# Side chain choices in a minibinder for ribosomal protein eS1

The target is small ribosomal subunit protein eS1: MAKRPIKVKEKWKGKEWYQILAPKTFNNMVIGETPSLDPKIIAGRVVETSLMELTGDTQKYYMKLYFKISDLDGSKAMTKYFGHTCTRDYIARIVQIRTTRVDTNNILLMKDAKMRLKSIIICNRNVSNLVKKAVRKAAVDMIKEKISPMTTDEFIKAMIAGKLQIEIRKALNKVYPIRFFEIRKTEVIKN

The starting binder has 65 residues: SSPVDRLFNGIINRGQAYKAAKKGDFEGVRKVLKWFREFAEEYKDDEFYRKKAEYFVRLAEALLQ

Predicted complex (target, then binder):
Amino acid sequence: MAKRPIKVKEKWKGKEWYQILAPKTFNNMVIGETPSLDPKIIAGRVVETSLMELTGDTQKYYMKLYFKISDLDGSKAMTKYFGHTCTRDYIARIVQIRTTRVDTNNILLMKDAKMRLKSIIICNRNVSNLVKKAVRKAAVDMIKEKISPMTTDEFIKAMIAGKLQIEIRKALNKVYPIRFFEIRKTEVIKN
Amino acid sequence: SSPVDRLFNGIINRGQAYKAAKKGDFEGVRKVLKWFREFAEEYKDDEFYRKKAEYFVRLAEALLQ
């Protein structure tokens, strides 16, 4: 059974549990609990939650979000966006027969962070290697052009709203018919 | 606030409306419903954002019966 950091639970022999909060972008929602706020123990730890749990939308089960503890306010642990992944079963479902999968990997220097972004593109048909290279290059260039000027907050909002994926897919259709475009993984790179 | 910001916050506020309704805080649900209606009106000429906002309006209305 996986542990879920949804509710305040179990007290340990008079010890208190401290809340871990999502960023202000997510209205500081509680995403986990910890028995200690000792910086030596807790700093830099990463907390996983699902977009379904943050939004109440069952259609968002496939996106897992990661938040890194960055600050303590005396009674609570604050976090910053660390990254996200799409679940393996979701990705497996979108990769269909008689289609071509193209993967991209960008390292983006954004306004306020350096971020690795991986995407998956599903072409409508099996395509030649020449078309694959054209699609991959167009996607890499569009991702860099569209996302690099953003802050991480702006990116997170645009990605979760779904507008970014729609816009990139539409632009890629000018190169070759695209069945699906997804940002399958992001990771904030500490530097 | 940009329309992407409104849509993102709408996605988050949907979750808050469900939580408020579970606690019997229907004033909280009505505040969120008002917010969704304002979003829909503000972007009534943008089909993409208007349809998203109208979906949120229907969700919040259902919570109030």

The site spans three stretches of the target: a loop from T25 to V30, a helix and loop from E53 to K60, and a mostly helical segment from I156 to I166. The binder meets them with its first and third helices.

All structures here are computed, and every verdict on binding comes from their predicted interfaces, not from measurement. Each mutant is built from and compared with the reference, the best design so far. Residues belong to the binder unless marked as the target's.

## 1. K19→R

K19, in the first helix, only grazes target M29. What does arginine do here?

Result: The modelled interface improves greatly, and this mutant becomes the reference. R19 lies against target M29 and hydrogen bonds to the backbone of target E53, perhaps helped by its longer reach. Elsewhere, N13 and Y55 gain hydrogen bonds to target N27 and D57 respectively, F48 meets target G162, and I11 leaves target I160.

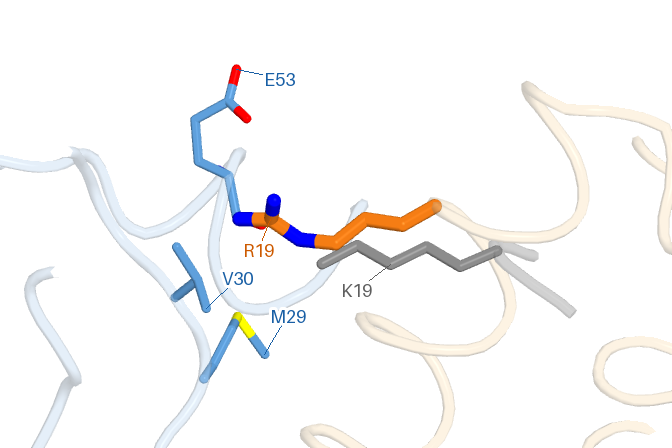
K19→R near target M29, V30 and E53, with the old side chain gray, the new one orange and target residues blue. These views use one predicted model apiece and draw its polar contacts as dashes; the text goes by what most predictions agree on, which may be fewer bonds.

## 2. E42→K

E42, in the second helix, has no lasting contact with the target. Does reversing its charge matter?

Result: The change is predicted to be beneficial and is kept. K42 also stays off the target, but Q16 gains a hydrogen bond to target N27 and L59 meets target D57. Any effect is presumably indirect.

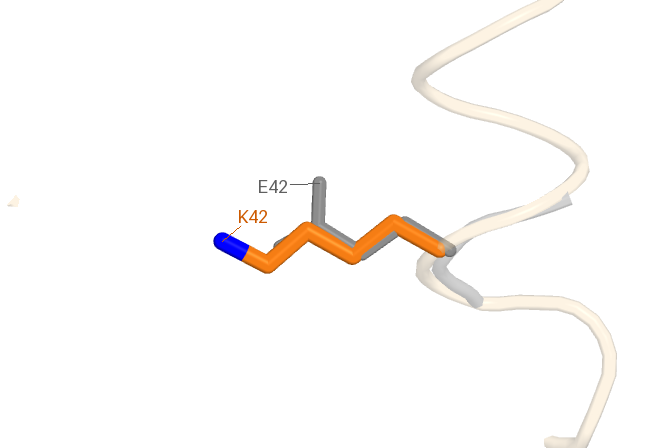
E42→K, with no target residue near enough to draw.

## 3. I11→V

I11, in the first helix, rests against target T55. How does the smaller valine fare?

Result: The mutant is less likely to bind, by the model, so I11 stays. Valine still touches target T55, while L59 loses target D57. With one carbon fewer, valine may fill the space less snugly.

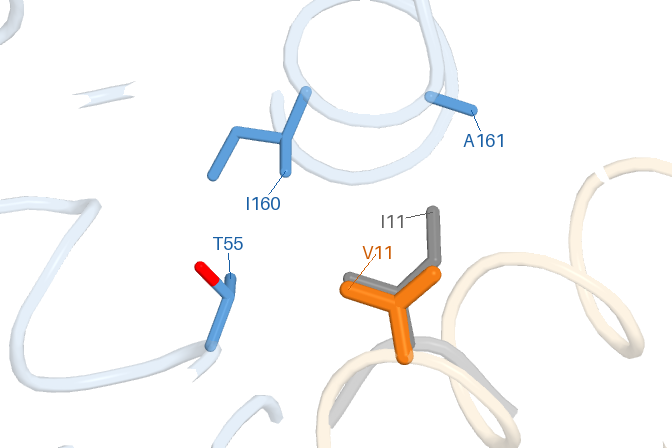
I11→V beside target T55, I160 and A161.

## 4. K52→Q

K52, in the third helix, sits near another positive charge, target K60. What follows from making it an uncharged glutamine?

Result: The modelled interface deteriorates sharply, and K52 is retained. Q52 just brushes target A161, and Q16 loses its hydrogen bond to target N27 and its contact with target M29. Removing a repulsion should help in principle, so the local contacts do not explain this outcome.

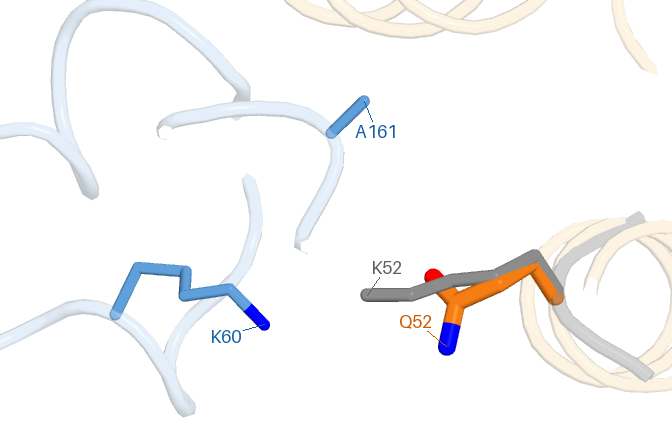
K52→Q with target K60 and A161.

## 5. I11→S

Back in the first helix, I11 offers target T55 a nonpolar surface. What happens with a small, polar serine?

Result: The change is predicted to be strongly deleterious and is dropped. The binder can no longer be placed reliably on the target. Together with the valine mutant, this suggests that position 11 needs hydrophobic bulk.

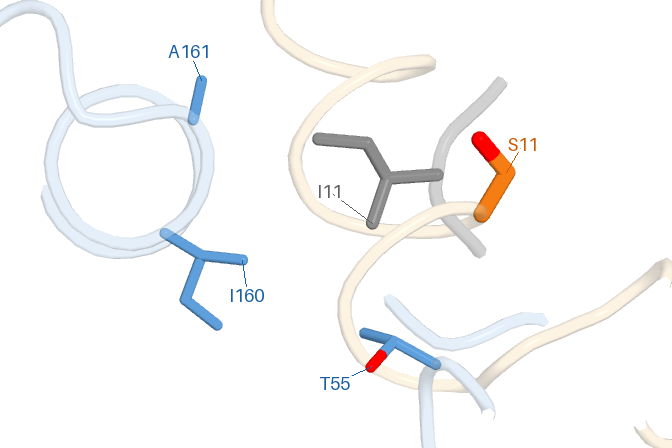
I11→S laid onto the reference pose, near target T55, I160 and A161.

## 6. R19→K

In the current reference, R19 touches target M29 and hydrogen bonds to the backbone of target V30. What does a return to lysine bring?

Result: By the model, this mutant is more likely to bind, and it becomes the reference. K19 keeps the contact with target M29 and forms a salt bridge with target E53, which it lacks in the starting design. That pairing may explain the gain. Since the opposite change is favored in mutant 1, before E42→K, the preference seems to depend on context.

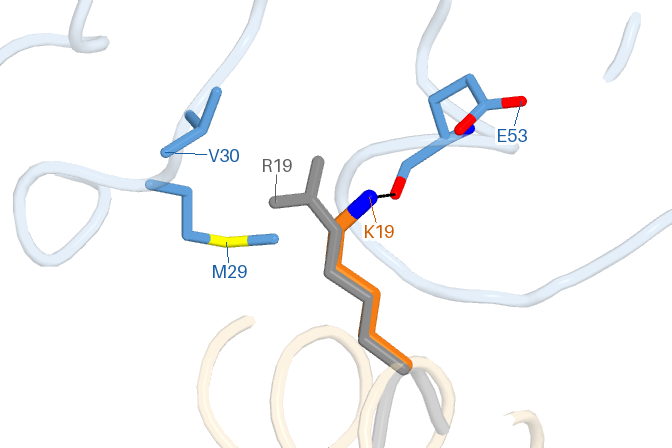
R19→K near target M29, V30 and E53.

## 7. Y18→L

Y18, in the first helix, lies over target G56. How does leucine compare?

Result: The modelled interface deteriorates, so Y18 remains. L18 still reaches target G56, and the contacts give no clear reason. A flat ring may cover the exposed glycine backbone better than a branched chain.

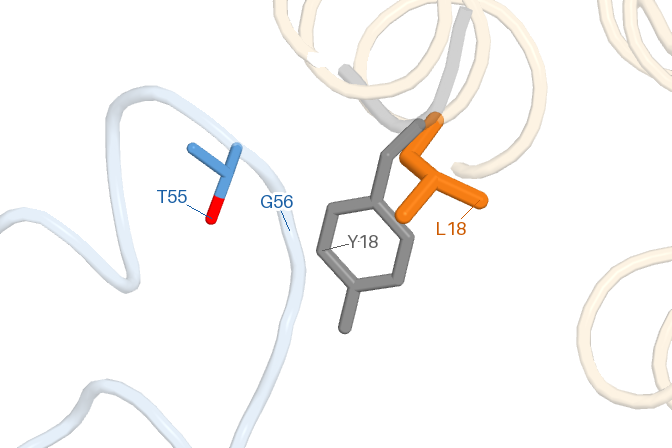
Y18→L beside target T55 and G56.

## 8. D46→W

D46 sits in a loop and makes no consistent contact with the target. What is the effect of a bulky tryptophan?

Result: Binding becomes far less likely, by the model, and D46 stays. W46 does not engage the target either, so contacts leave the loss unexplained. Aspartate may help shape the loop leading into the third helix.

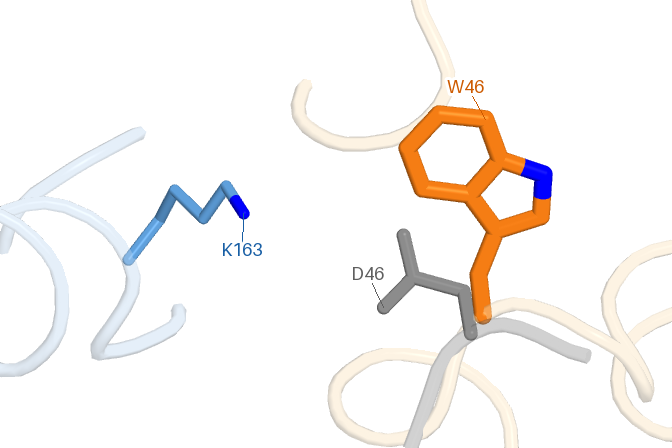
D46→W with target K163.

## 9. F48→H

F48, in the third helix, nestles against target G162, K163 and I166. What happens when its ring is exchanged for histidine's?

Result: The prediction is strongly deleterious, and F48 is retained. H48 has no lasting hold on the target, Y49 loses target K163, and Y55 loses its hydrogen bond to target D57, although R14 gains a salt bridge there. The smaller, more polar ring probably suits this patch's nonpolar surfaces poorly.

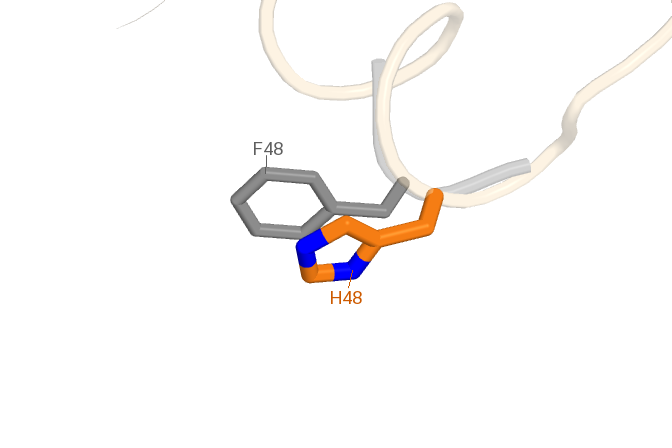
F48→H, with the old binder laid onto the new pose and no target residue near enough to draw.

## 10. L7→M

L7, in the first helix, contacts target A161. Does a flexible methionine alter the picture?

Result: The change is predicted to be neutral, and the reference stands. M7 covers the same alanine, suggesting that either nonpolar chain serves. K52 gains contact and a backbone hydrogen bond with target A161, while V4 loses target K163.

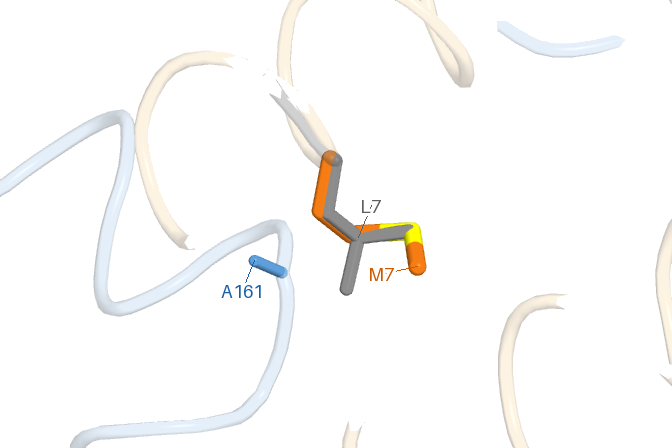
L7→M beside target A161.

## 11. L59→H

L59, in the third helix, now only skims target D57. What does histidine do in its place?

Result: The modelled interface is about as good as before, and L59 stays. H59 makes no persistent contact, and Y18 loses target G56. Position 59 appears to contribute little.

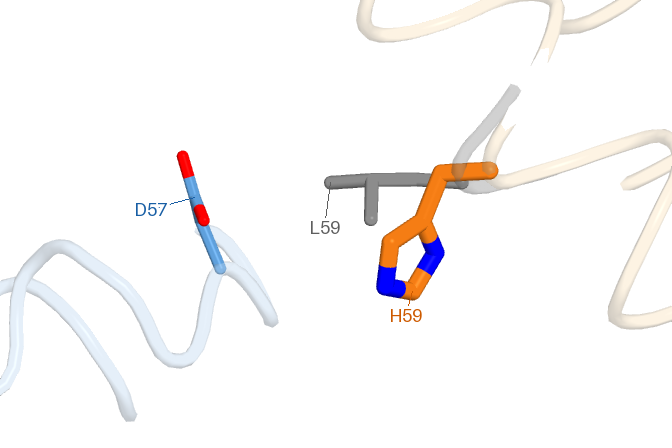
L59→H near target D57.

## 12. I12→L

I12, in the first helix, leans on target F26 and N27. How does its isomer leucine fare?

Result: The model rates this mutant less likely to bind, and it is set aside. L12 keeps target F26 but not N27, and N13 and Q16 lose their hydrogen bonds to that asparagine. Isoleucine's shape may seat the helix so that these polar neighbors can reach it.

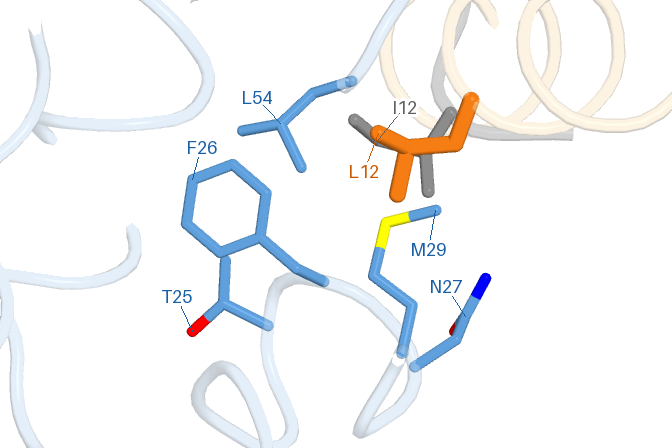
I12→L among target T25, F26, N27, M29 and L54.

## 13. Y49→K

Y49, in the third helix, lies along target K163. What happens with lysine here?

Result: The change is predicted to be highly deleterious and is discarded. No dependable binding arrangement emerges. A likely reason is that it removes a ring from the target lysine's hydrocarbon stem and brings in a like charge.

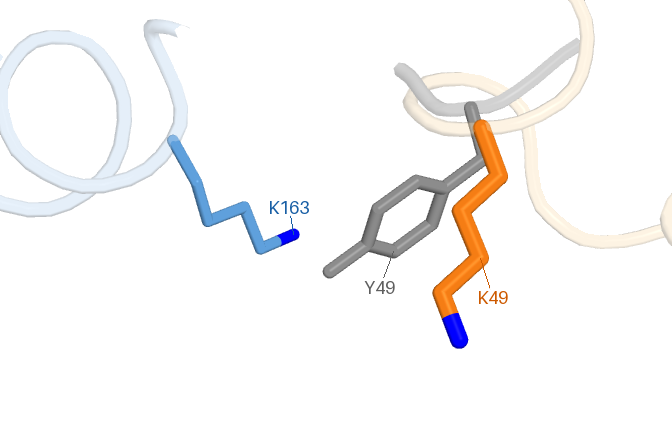
Y49→K laid onto the reference pose, beside target K163.

## 14. Y55→K

Y55, in the third helix, both touches and hydrogen bonds to target D57 and Q59. How does a positively charged lysine compare?

Result: The modelled interface deteriorates, so Y55 remains. K55 forms a salt bridge with target D57 and a hydrogen bond to target Q59, and K52 bonds to the backbone of target A161. These apparently fail to make up for the ring's packing. Q16 also loses its packing against target N27, and Y18 leaves target G56.

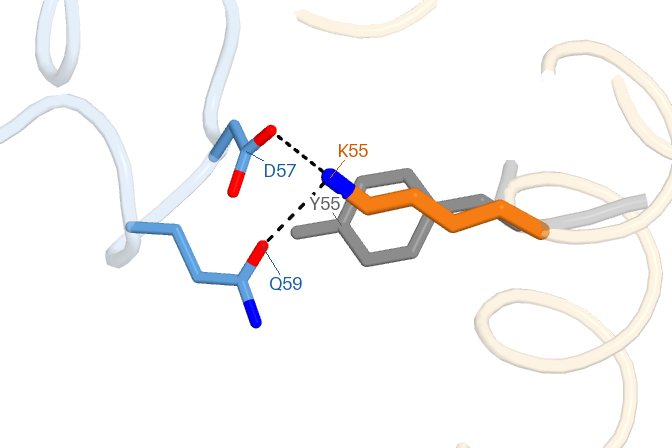
Y55→K with target D57 and Q59.

## 15. Y55→R

With Y55 still against target D57 and Q59, what does arginine do at this position?

Result: The prediction is neutral, and the reference keeps tyrosine. R55 makes the same polar links as lysine but also rests against target Q59. Again K52 bonds to target A161 and Y18 leaves target G56. The flat guanidinium group may replace some of the ring's surface.

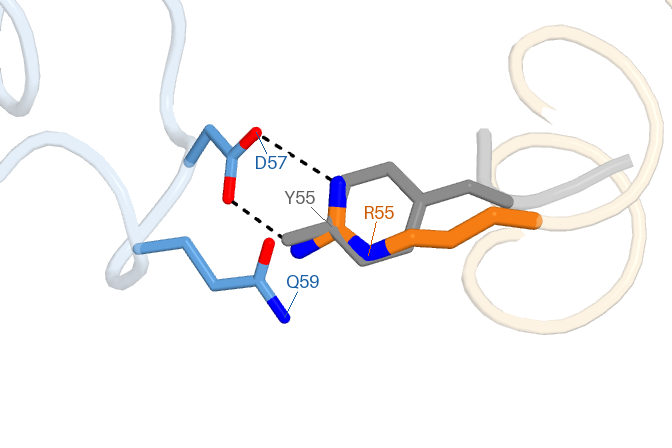
Y55→R with target D57 and Q59.

## 16. R14→H

R14, in the first helix, hydrogen bonds to the backbone of target T55 and G56. What comes of the shorter histidine?

Result: The modelled interface improves, and the change is kept. H14 retains the bond to target T55 and lies against target G56, while F56 gains contact with target D57. A compact ring may let this loop settle closer to the binder.

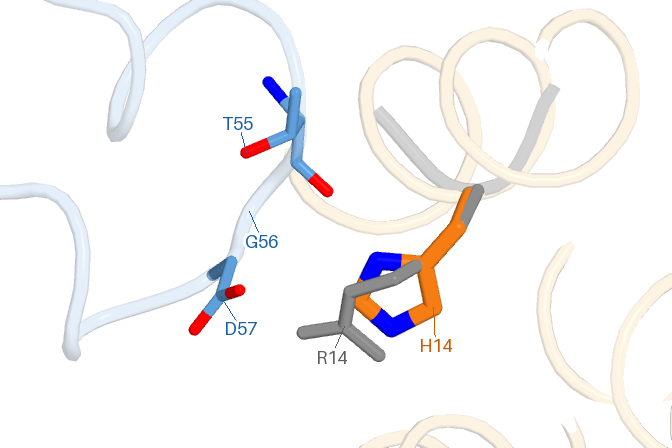
R14→H near target T55, G56 and D57.

## What the target wants from a binder

Mutant 16 is the best design overall and, by the model, far more likely to bind than the start. It carries E42→K and R14→H: SSPVDRLFNGIINHGQAYKAAKKGDFEGVRKVLKWFREFAEKYKDDEFYRKKAEYFVRLAEALLQ

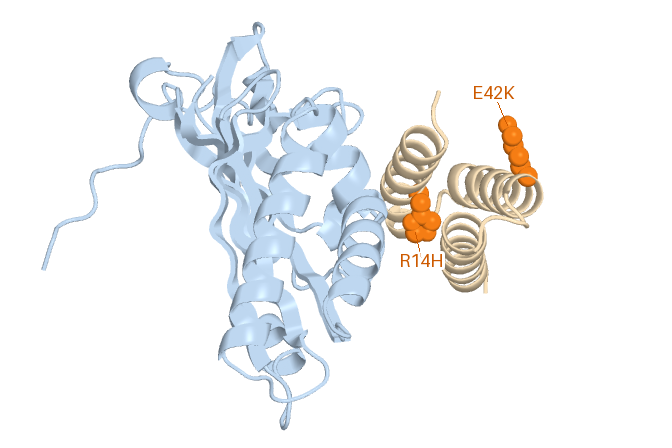
The final complex, with the target pale blue, the binder pale orange and the side chains changed from the start as orange spheres.

In the first helix, the predictions favor isoleucine at positions 11 and 12, against target T55 and F26, and rings at 14 and 18 over target G56. Position 19 suits a long, positive side chain near target M29 and E53, with lysine or arginine preferred according to context. Several untested residues also carry the modelled interface: F8 lies against target T25, F26, K157 and I160, G15 bonds backbone to backbone with target T55, and N13 and Q16 hydrogen bond to target N27.

In the third helix, the predictions favor the large rings of F48 and Y49 around target K163, and a flat, hydrogen-bonding tyrosine or arginine at 55 beside target D57 and Q59. K42, D46 and K52 are also preferred, for less evident reasons. Methionine at 7 and histidine at 59 are tolerated.

The predictions argue against shrinking position 11, moving the branch at 12, removing the ring at 18, making 48 more polar or placing lysine at 49. They also caution against giving up close packing for a salt bridge, or assuming that a residue without target contacts is free to change.